The target is acyl-coenzyme A thioesterase THEM4 from Clostridia.

Target sequence: MRRMESDNCFVCGSLNPIGLHLDITEGEGWARALWTVEKPYVGYEGMLHGGIMASIMDDLMAHALYYTDLDVVTAHLELDYKVPVHVGERIECEAQVTEFGTGRSIRAQGTIKREGAVAARAKGVMVIVKAPGQEV

Starting minibinder: GEKERILEEMAKEIEKFFNENDTPESREGLRRALEAVEKLAEKGLSAEDLEKFLRIVRFLLKLQKKNGGPPKKVAEIIYEILVNL

All structures and binding outcomes here are computed predictions, not measurements.

What happens with K73->E, which reverses the charge of a binder lysine paired with the target's E99?

Result: Predicted binding is weaker. The glutamate rests against target F100, and the salt bridge is gone, probably because two acids repel each other.

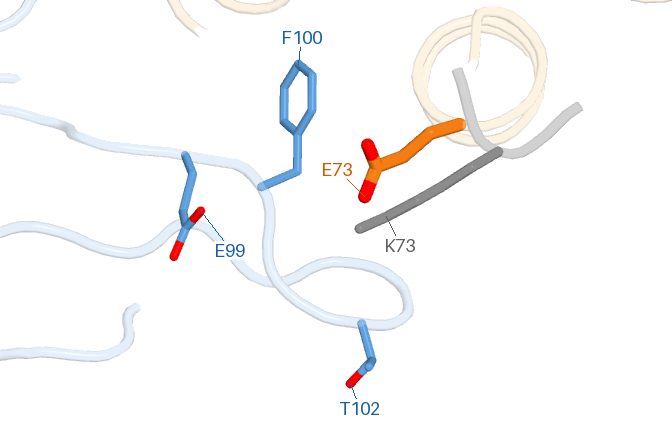
K73->E near target E99, F100 and T102, with the old side chain gray, the new one orange and target residues blue. Dashes in these pictures mark polar contacts in a single prediction; the text counts only contacts that most of the models share.

Binder F59, on helix 3, lies against target G29, Y67, V97 and F100. What does F59->S do?

Result: The modelled interface deteriorates. The binder shifts, with serine touching target Y67 and T68 and bonding to Y67 through its backbone. It is likely too small and polar to cover the original patch.

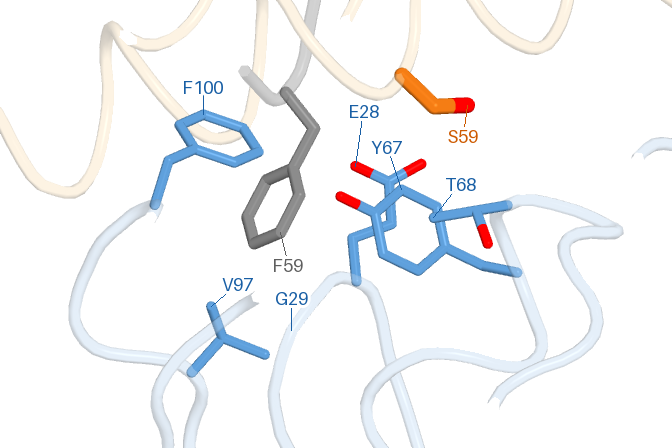
F59->S beside target G29, Y67, T68, V97 and F100.

How does K52->Q + I56->W fare, given that the lysine pairs with target D69 and the isoleucine nestles among target T68, L70 and P132?

Result: Predicted binding is far weaker, and no reliable bound arrangement emerges. Either lost charge or added bulk could be responsible.

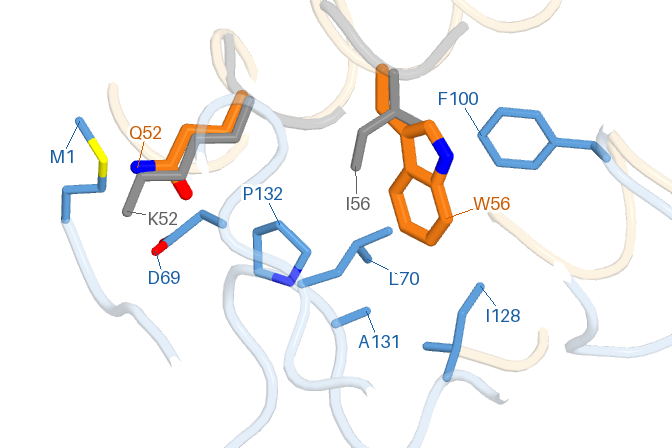
K52->Q + I56->W among target D69, L70 and P132.

Binder L45 grazes target G133, while binder F53 covers target A131 and P132. What follows from L45->G + F53->I?

Result: The pair is expected to reduce affinity. Glycine makes no lasting contact and isoleucine only skims P132, suggesting a looser hold on this target loop.

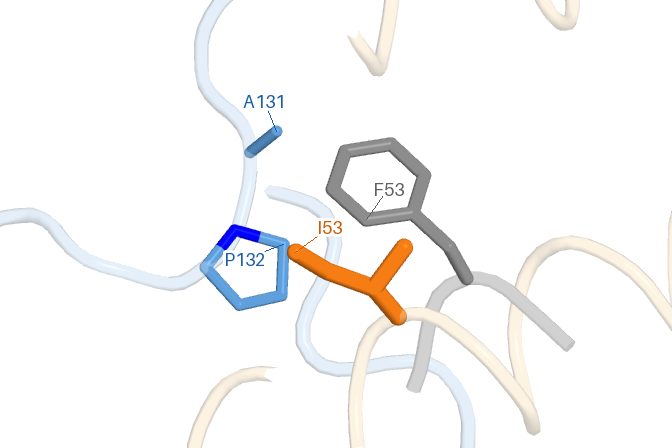
F53->I beside target A131 and P132.

What about Q64->M + I77->H, where the glutamine hydrogen-bonds to the target's F100 backbone and the isoleucine spans target F100, G101 and T102?

Result: This candidate is predicted to be damaging. Methionine finds no stable partner. Histidine touches F100 and bonds to its backbone, but apparently cannot make up for the lost contacts.

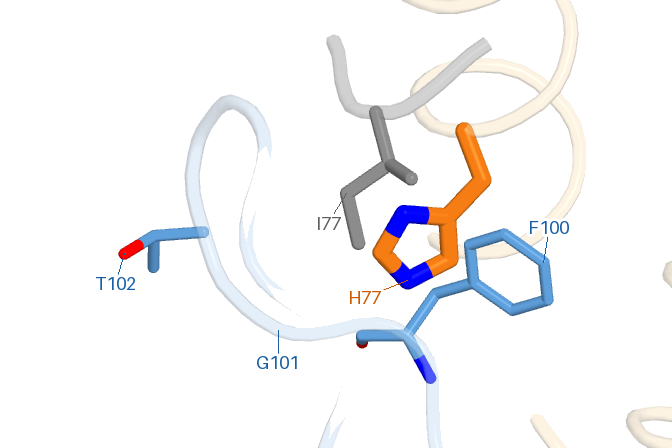
I77->H near target F100, G101 and T102.

What does K52->H do to a binder whose lysine touches target P132 and forms a salt bridge with target D69?

Result: The swap is predicted to be very harmful, leaving no dependable placement for the binder. Histidine is shorter and mostly uncharged, so lysine's reach and charge probably matter.

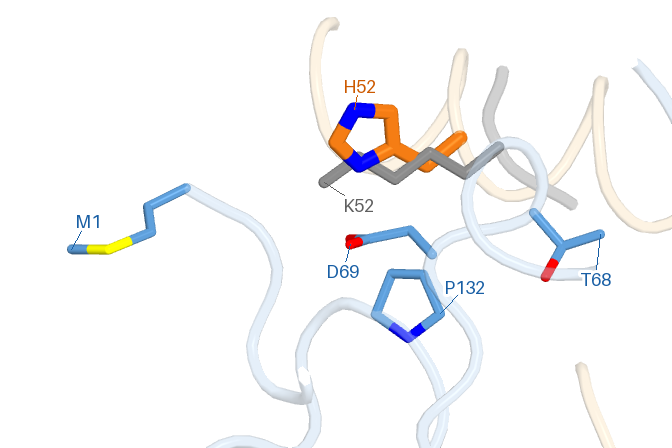
K52->H near target T68, D69 and P132.

Binder L60 sits against target F100. How does L60->W change things?

Result: The modelled interface deteriorates sharply. Tryptophan still meets F100, but binder L63 loses that contact, and binder R55 and Q64 lose their bonds to the target backbone. The large ring may wedge the helix away.

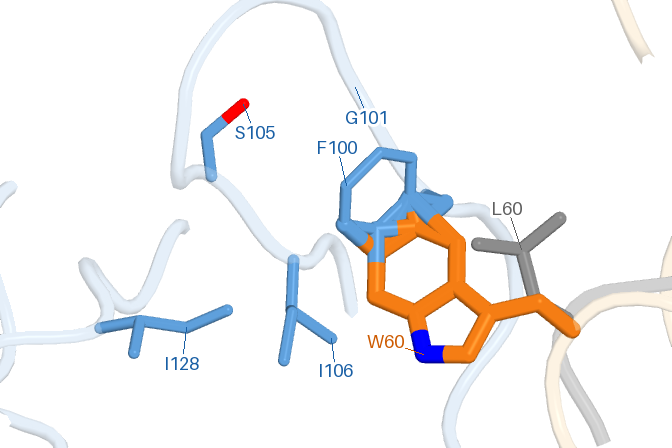
L60->W near target F100, I106 and I128.

What comes of Q64->L, which replaces only the glutamine bonded to the target's F100 backbone?

Result: Weaker binding is predicted. Leucine merely brushes F100, and binder K73 separates from target E99. Like methionine, leucine cannot supply the hydrogen bond, a plausible cost in this design.

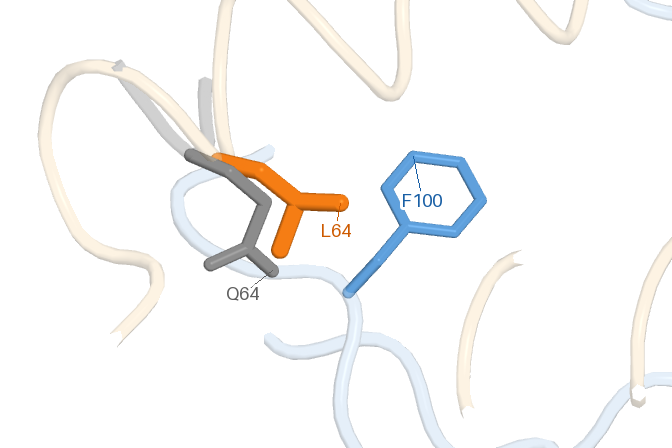
Q64->L beside target F100.

Binder L63 leans on target T98 and F100. What is the effect of L63->Q?

Result: It is expected to reduce affinity. Glutamine only grazes target V97, T98 and E99, suggesting that a polar amide settles less well here than leucine.

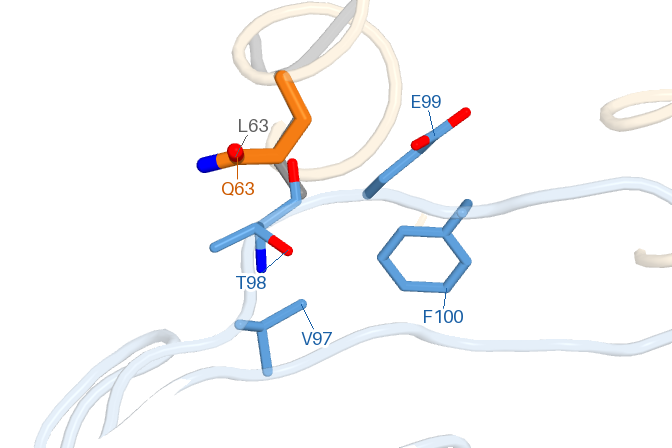
L63->Q along target V97, T98, E99 and F100.

How does F53->R fare where the binder's ring covers target A131 and P132?

Result: Predicted binding is stronger, making this the best design so far. Arginine keeps both contacts and adds a hydrogen bond to the P132 backbone, the likely benefit. Binder R55 also takes over from binder K52 in pairing with target D69.

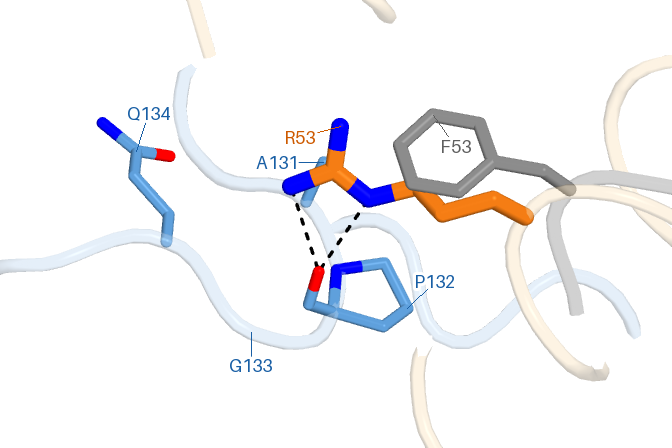
F53->R beside target A131, P132, G133 and Q134.

In that design, binder G1 has no lasting contact and binder I81 touches target L70 and I128. What does G1->S + I81->Y bring?

Result: The modelled interface improves, and both swaps are kept. Tyrosine lies against target F100 and I128 and bonds to the target's S105 backbone, while binder K52 regains its salt bridge. Serine stays unengaged, so tyrosine is the likelier contributor, though neither swap is tested alone.

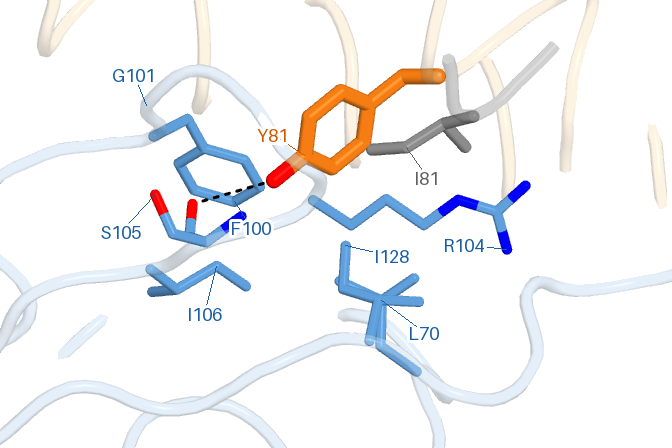
I81->Y among target L70, F100, S105 and I128.

Binder D49 rests on target P132 and G133. What happens when D49->K reverses its charge?

Result: Predicted binding is much weaker. Lysine only skims target E135, and binder R53 stops packing against P132. A longer, positive side chain one turn from that arginine may unsettle both positions.

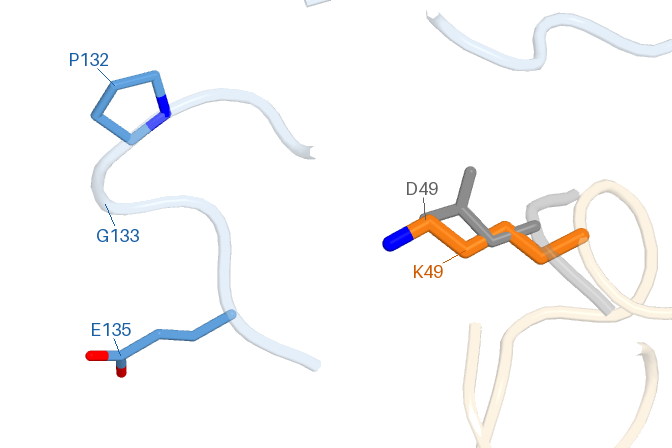
D49->K near target P132, G133 and E135.

What does I77->T do on binder helix 4, where isoleucine spans target F100, G101 and T102?

Result: The swap is predicted to be harmful. Threonine retains only F100, probably because it offers less nonpolar surface to this strand.

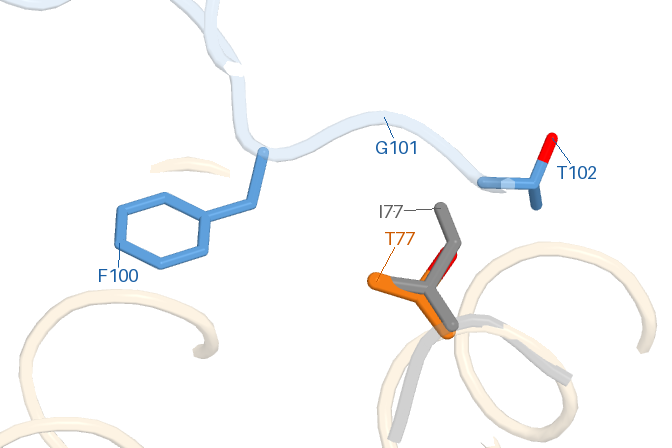
I77->T beside target F100, G101 and T102.

Binder F59 now contacts target G29, V97 and F100. How does F59->L compare?

Result: It is expected to enhance affinity and joins the best design so far. Leucine keeps G29 and F100, binder L63 reaches V97, and binder Y81 adds a bond to the target's G101 backbone, although binder Q64 loses its hydrogen bond. A smaller side chain that, unlike serine, remains hydrophobic may let its neighbours settle better.

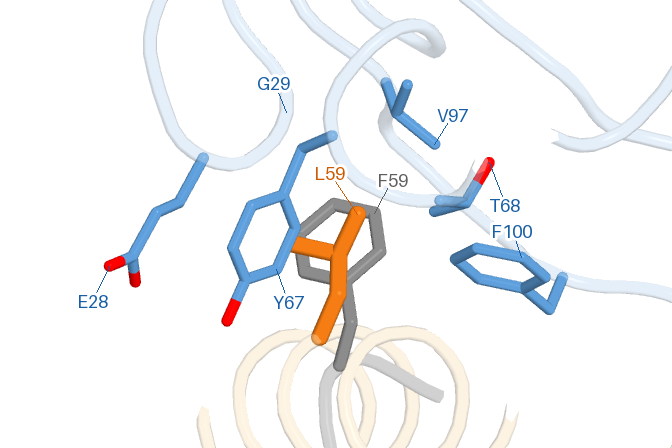
F59->L among target G29, Y67, V97 and F100.

What about R53->L + L63->V, where the arginine bonds to target P132 and binder L63 covers target V97, T98 and F100?

Result: The modelled interface deteriorates. The new leucine touches P132 without a hydrogen bond, and valine trades target V97 for E99. Either loss might account for the decline.

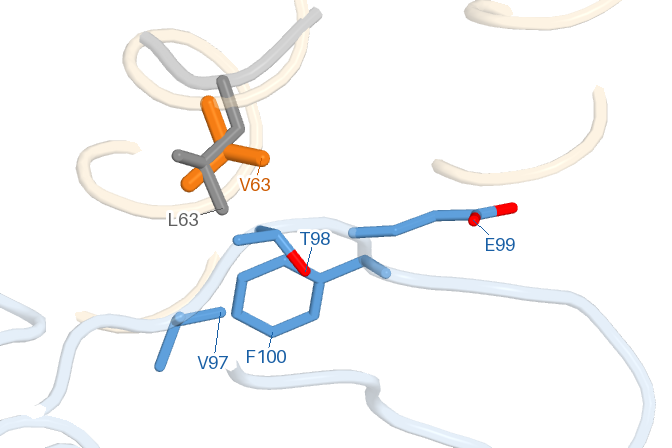
L63->V along target V97, T98, E99 and F100.

Binder D49 contacts target P132 and G133, and binder R53 bonds to P132. What follows from D49->E + R53->I?

Result: Together they are predicted to be damaging. Glutamate scarcely reaches G133 and isoleucine has no lasting partner. The hold on the loop seems to loosen even with the negative charge preserved.

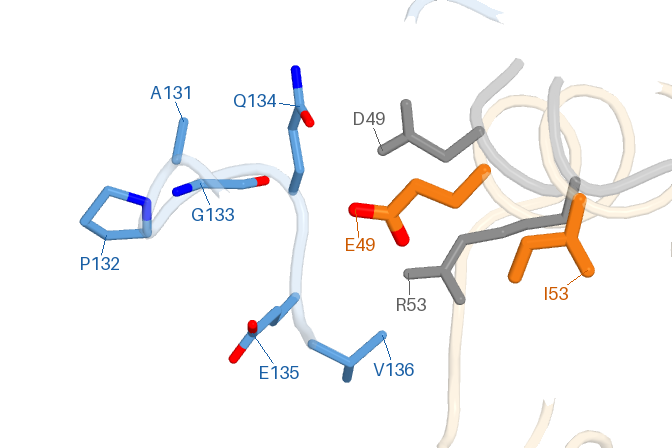
D49->E + R53->I near target P132, G133 and Q134.

How does D49->Q + L85->W fare, with the aspartate on target P132 and G133 and the terminal leucine on target R104, I128 and Q134?

Result: This candidate is expected to reduce affinity. Glutamine keeps only G133, while tryptophan retains leucine's partners and adds target A131. Losing P132 may outweigh that gain, but the two effects cannot be separated.

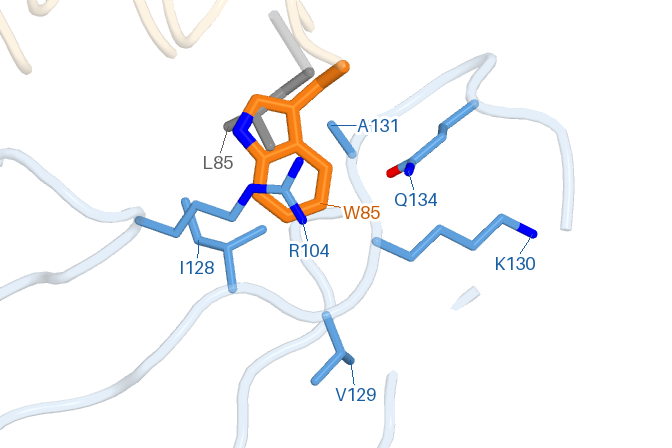
L85->W among target R104, I128, A131 and Q134.

What does R53->Y do where the binder's arginine both touches target P132 and bonds to its backbone?

Result: The swap is predicted to be tolerated, with little change, and arginine stays. Tyrosine makes both interactions, suggesting that the hydrogen bond matters more than the charge.

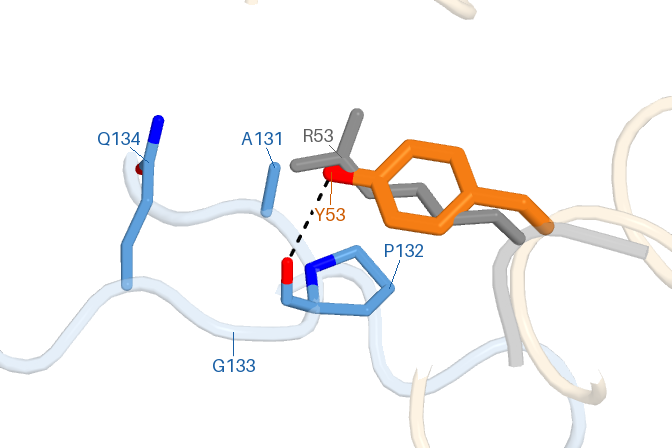
R53->Y beside target A131, P132 and G133.

Binder L60 meets target F100, while binder L61 has no regular partner on the target. What comes of L60->I + L61->M?

Result: The pair is predicted to be harmless but brings no clear gain, so it is not kept. Isoleucine still meets F100 and methionine stays unengaged. Unlike tryptophan, a side chain of leucine's size apparently fits at position 60.

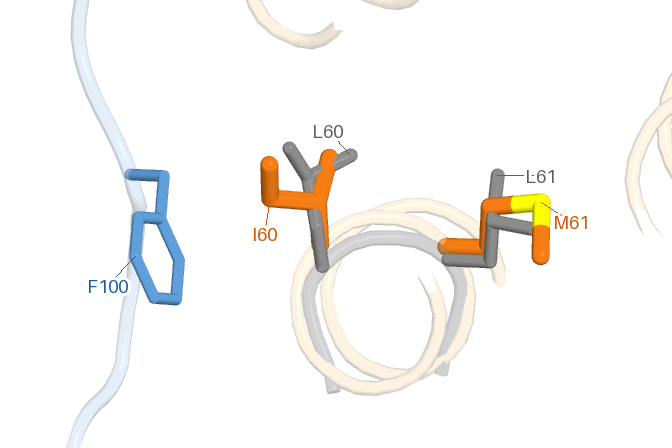
L60->I + L61->M near target F100.

The best design overall carries G1->S + F53->R + F59->L + I81->Y. Its predicted binding is far stronger than the starting design's, and its interface is modelled with confidence.

Final sequence: SEKERILEEMAKEIEKFFNENDTPESREGLRRALEAVEKLAEKGLSAEDLEKRLRIVRLLLKLQKKNGGPPKKVAEIIYEYLVNL

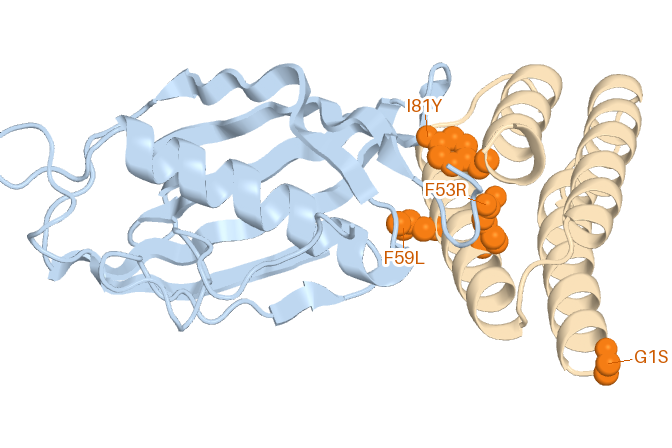
The final complex, with the target pale blue, the binder pale orange and side chains that differ from the start as orange spheres.

What does this target want from a binder?

The predictions favor medium-sized hydrophobic side chains around target F100: leucine at binder positions 59 and 63, leucine or isoleucine at 60, and isoleucine at 77. Tyrosine at 81, introduced alongside another swap, appears to combine this packing with hydrogen bonds to the target backbone.

Beside that patch, they favor binder K52 opposite target D69, binder D49 against target P132 and G133, and a long hydrogen-bond donor, arginine or tyrosine, at binder position 53. Binder R55, N67 and E80 also bond to the target backbone, though none is varied. Binder Q64 and K73 are preferred over the replacements tried, even though their early bonds are absent from the final model.

The predictions most strongly disfavor histidine at binder position 52, tryptophan at 60, lysine at 49, and K52->Q + I56->W. They also argue against glutamate at 73 and against polar replacements at 59, 63 and 77.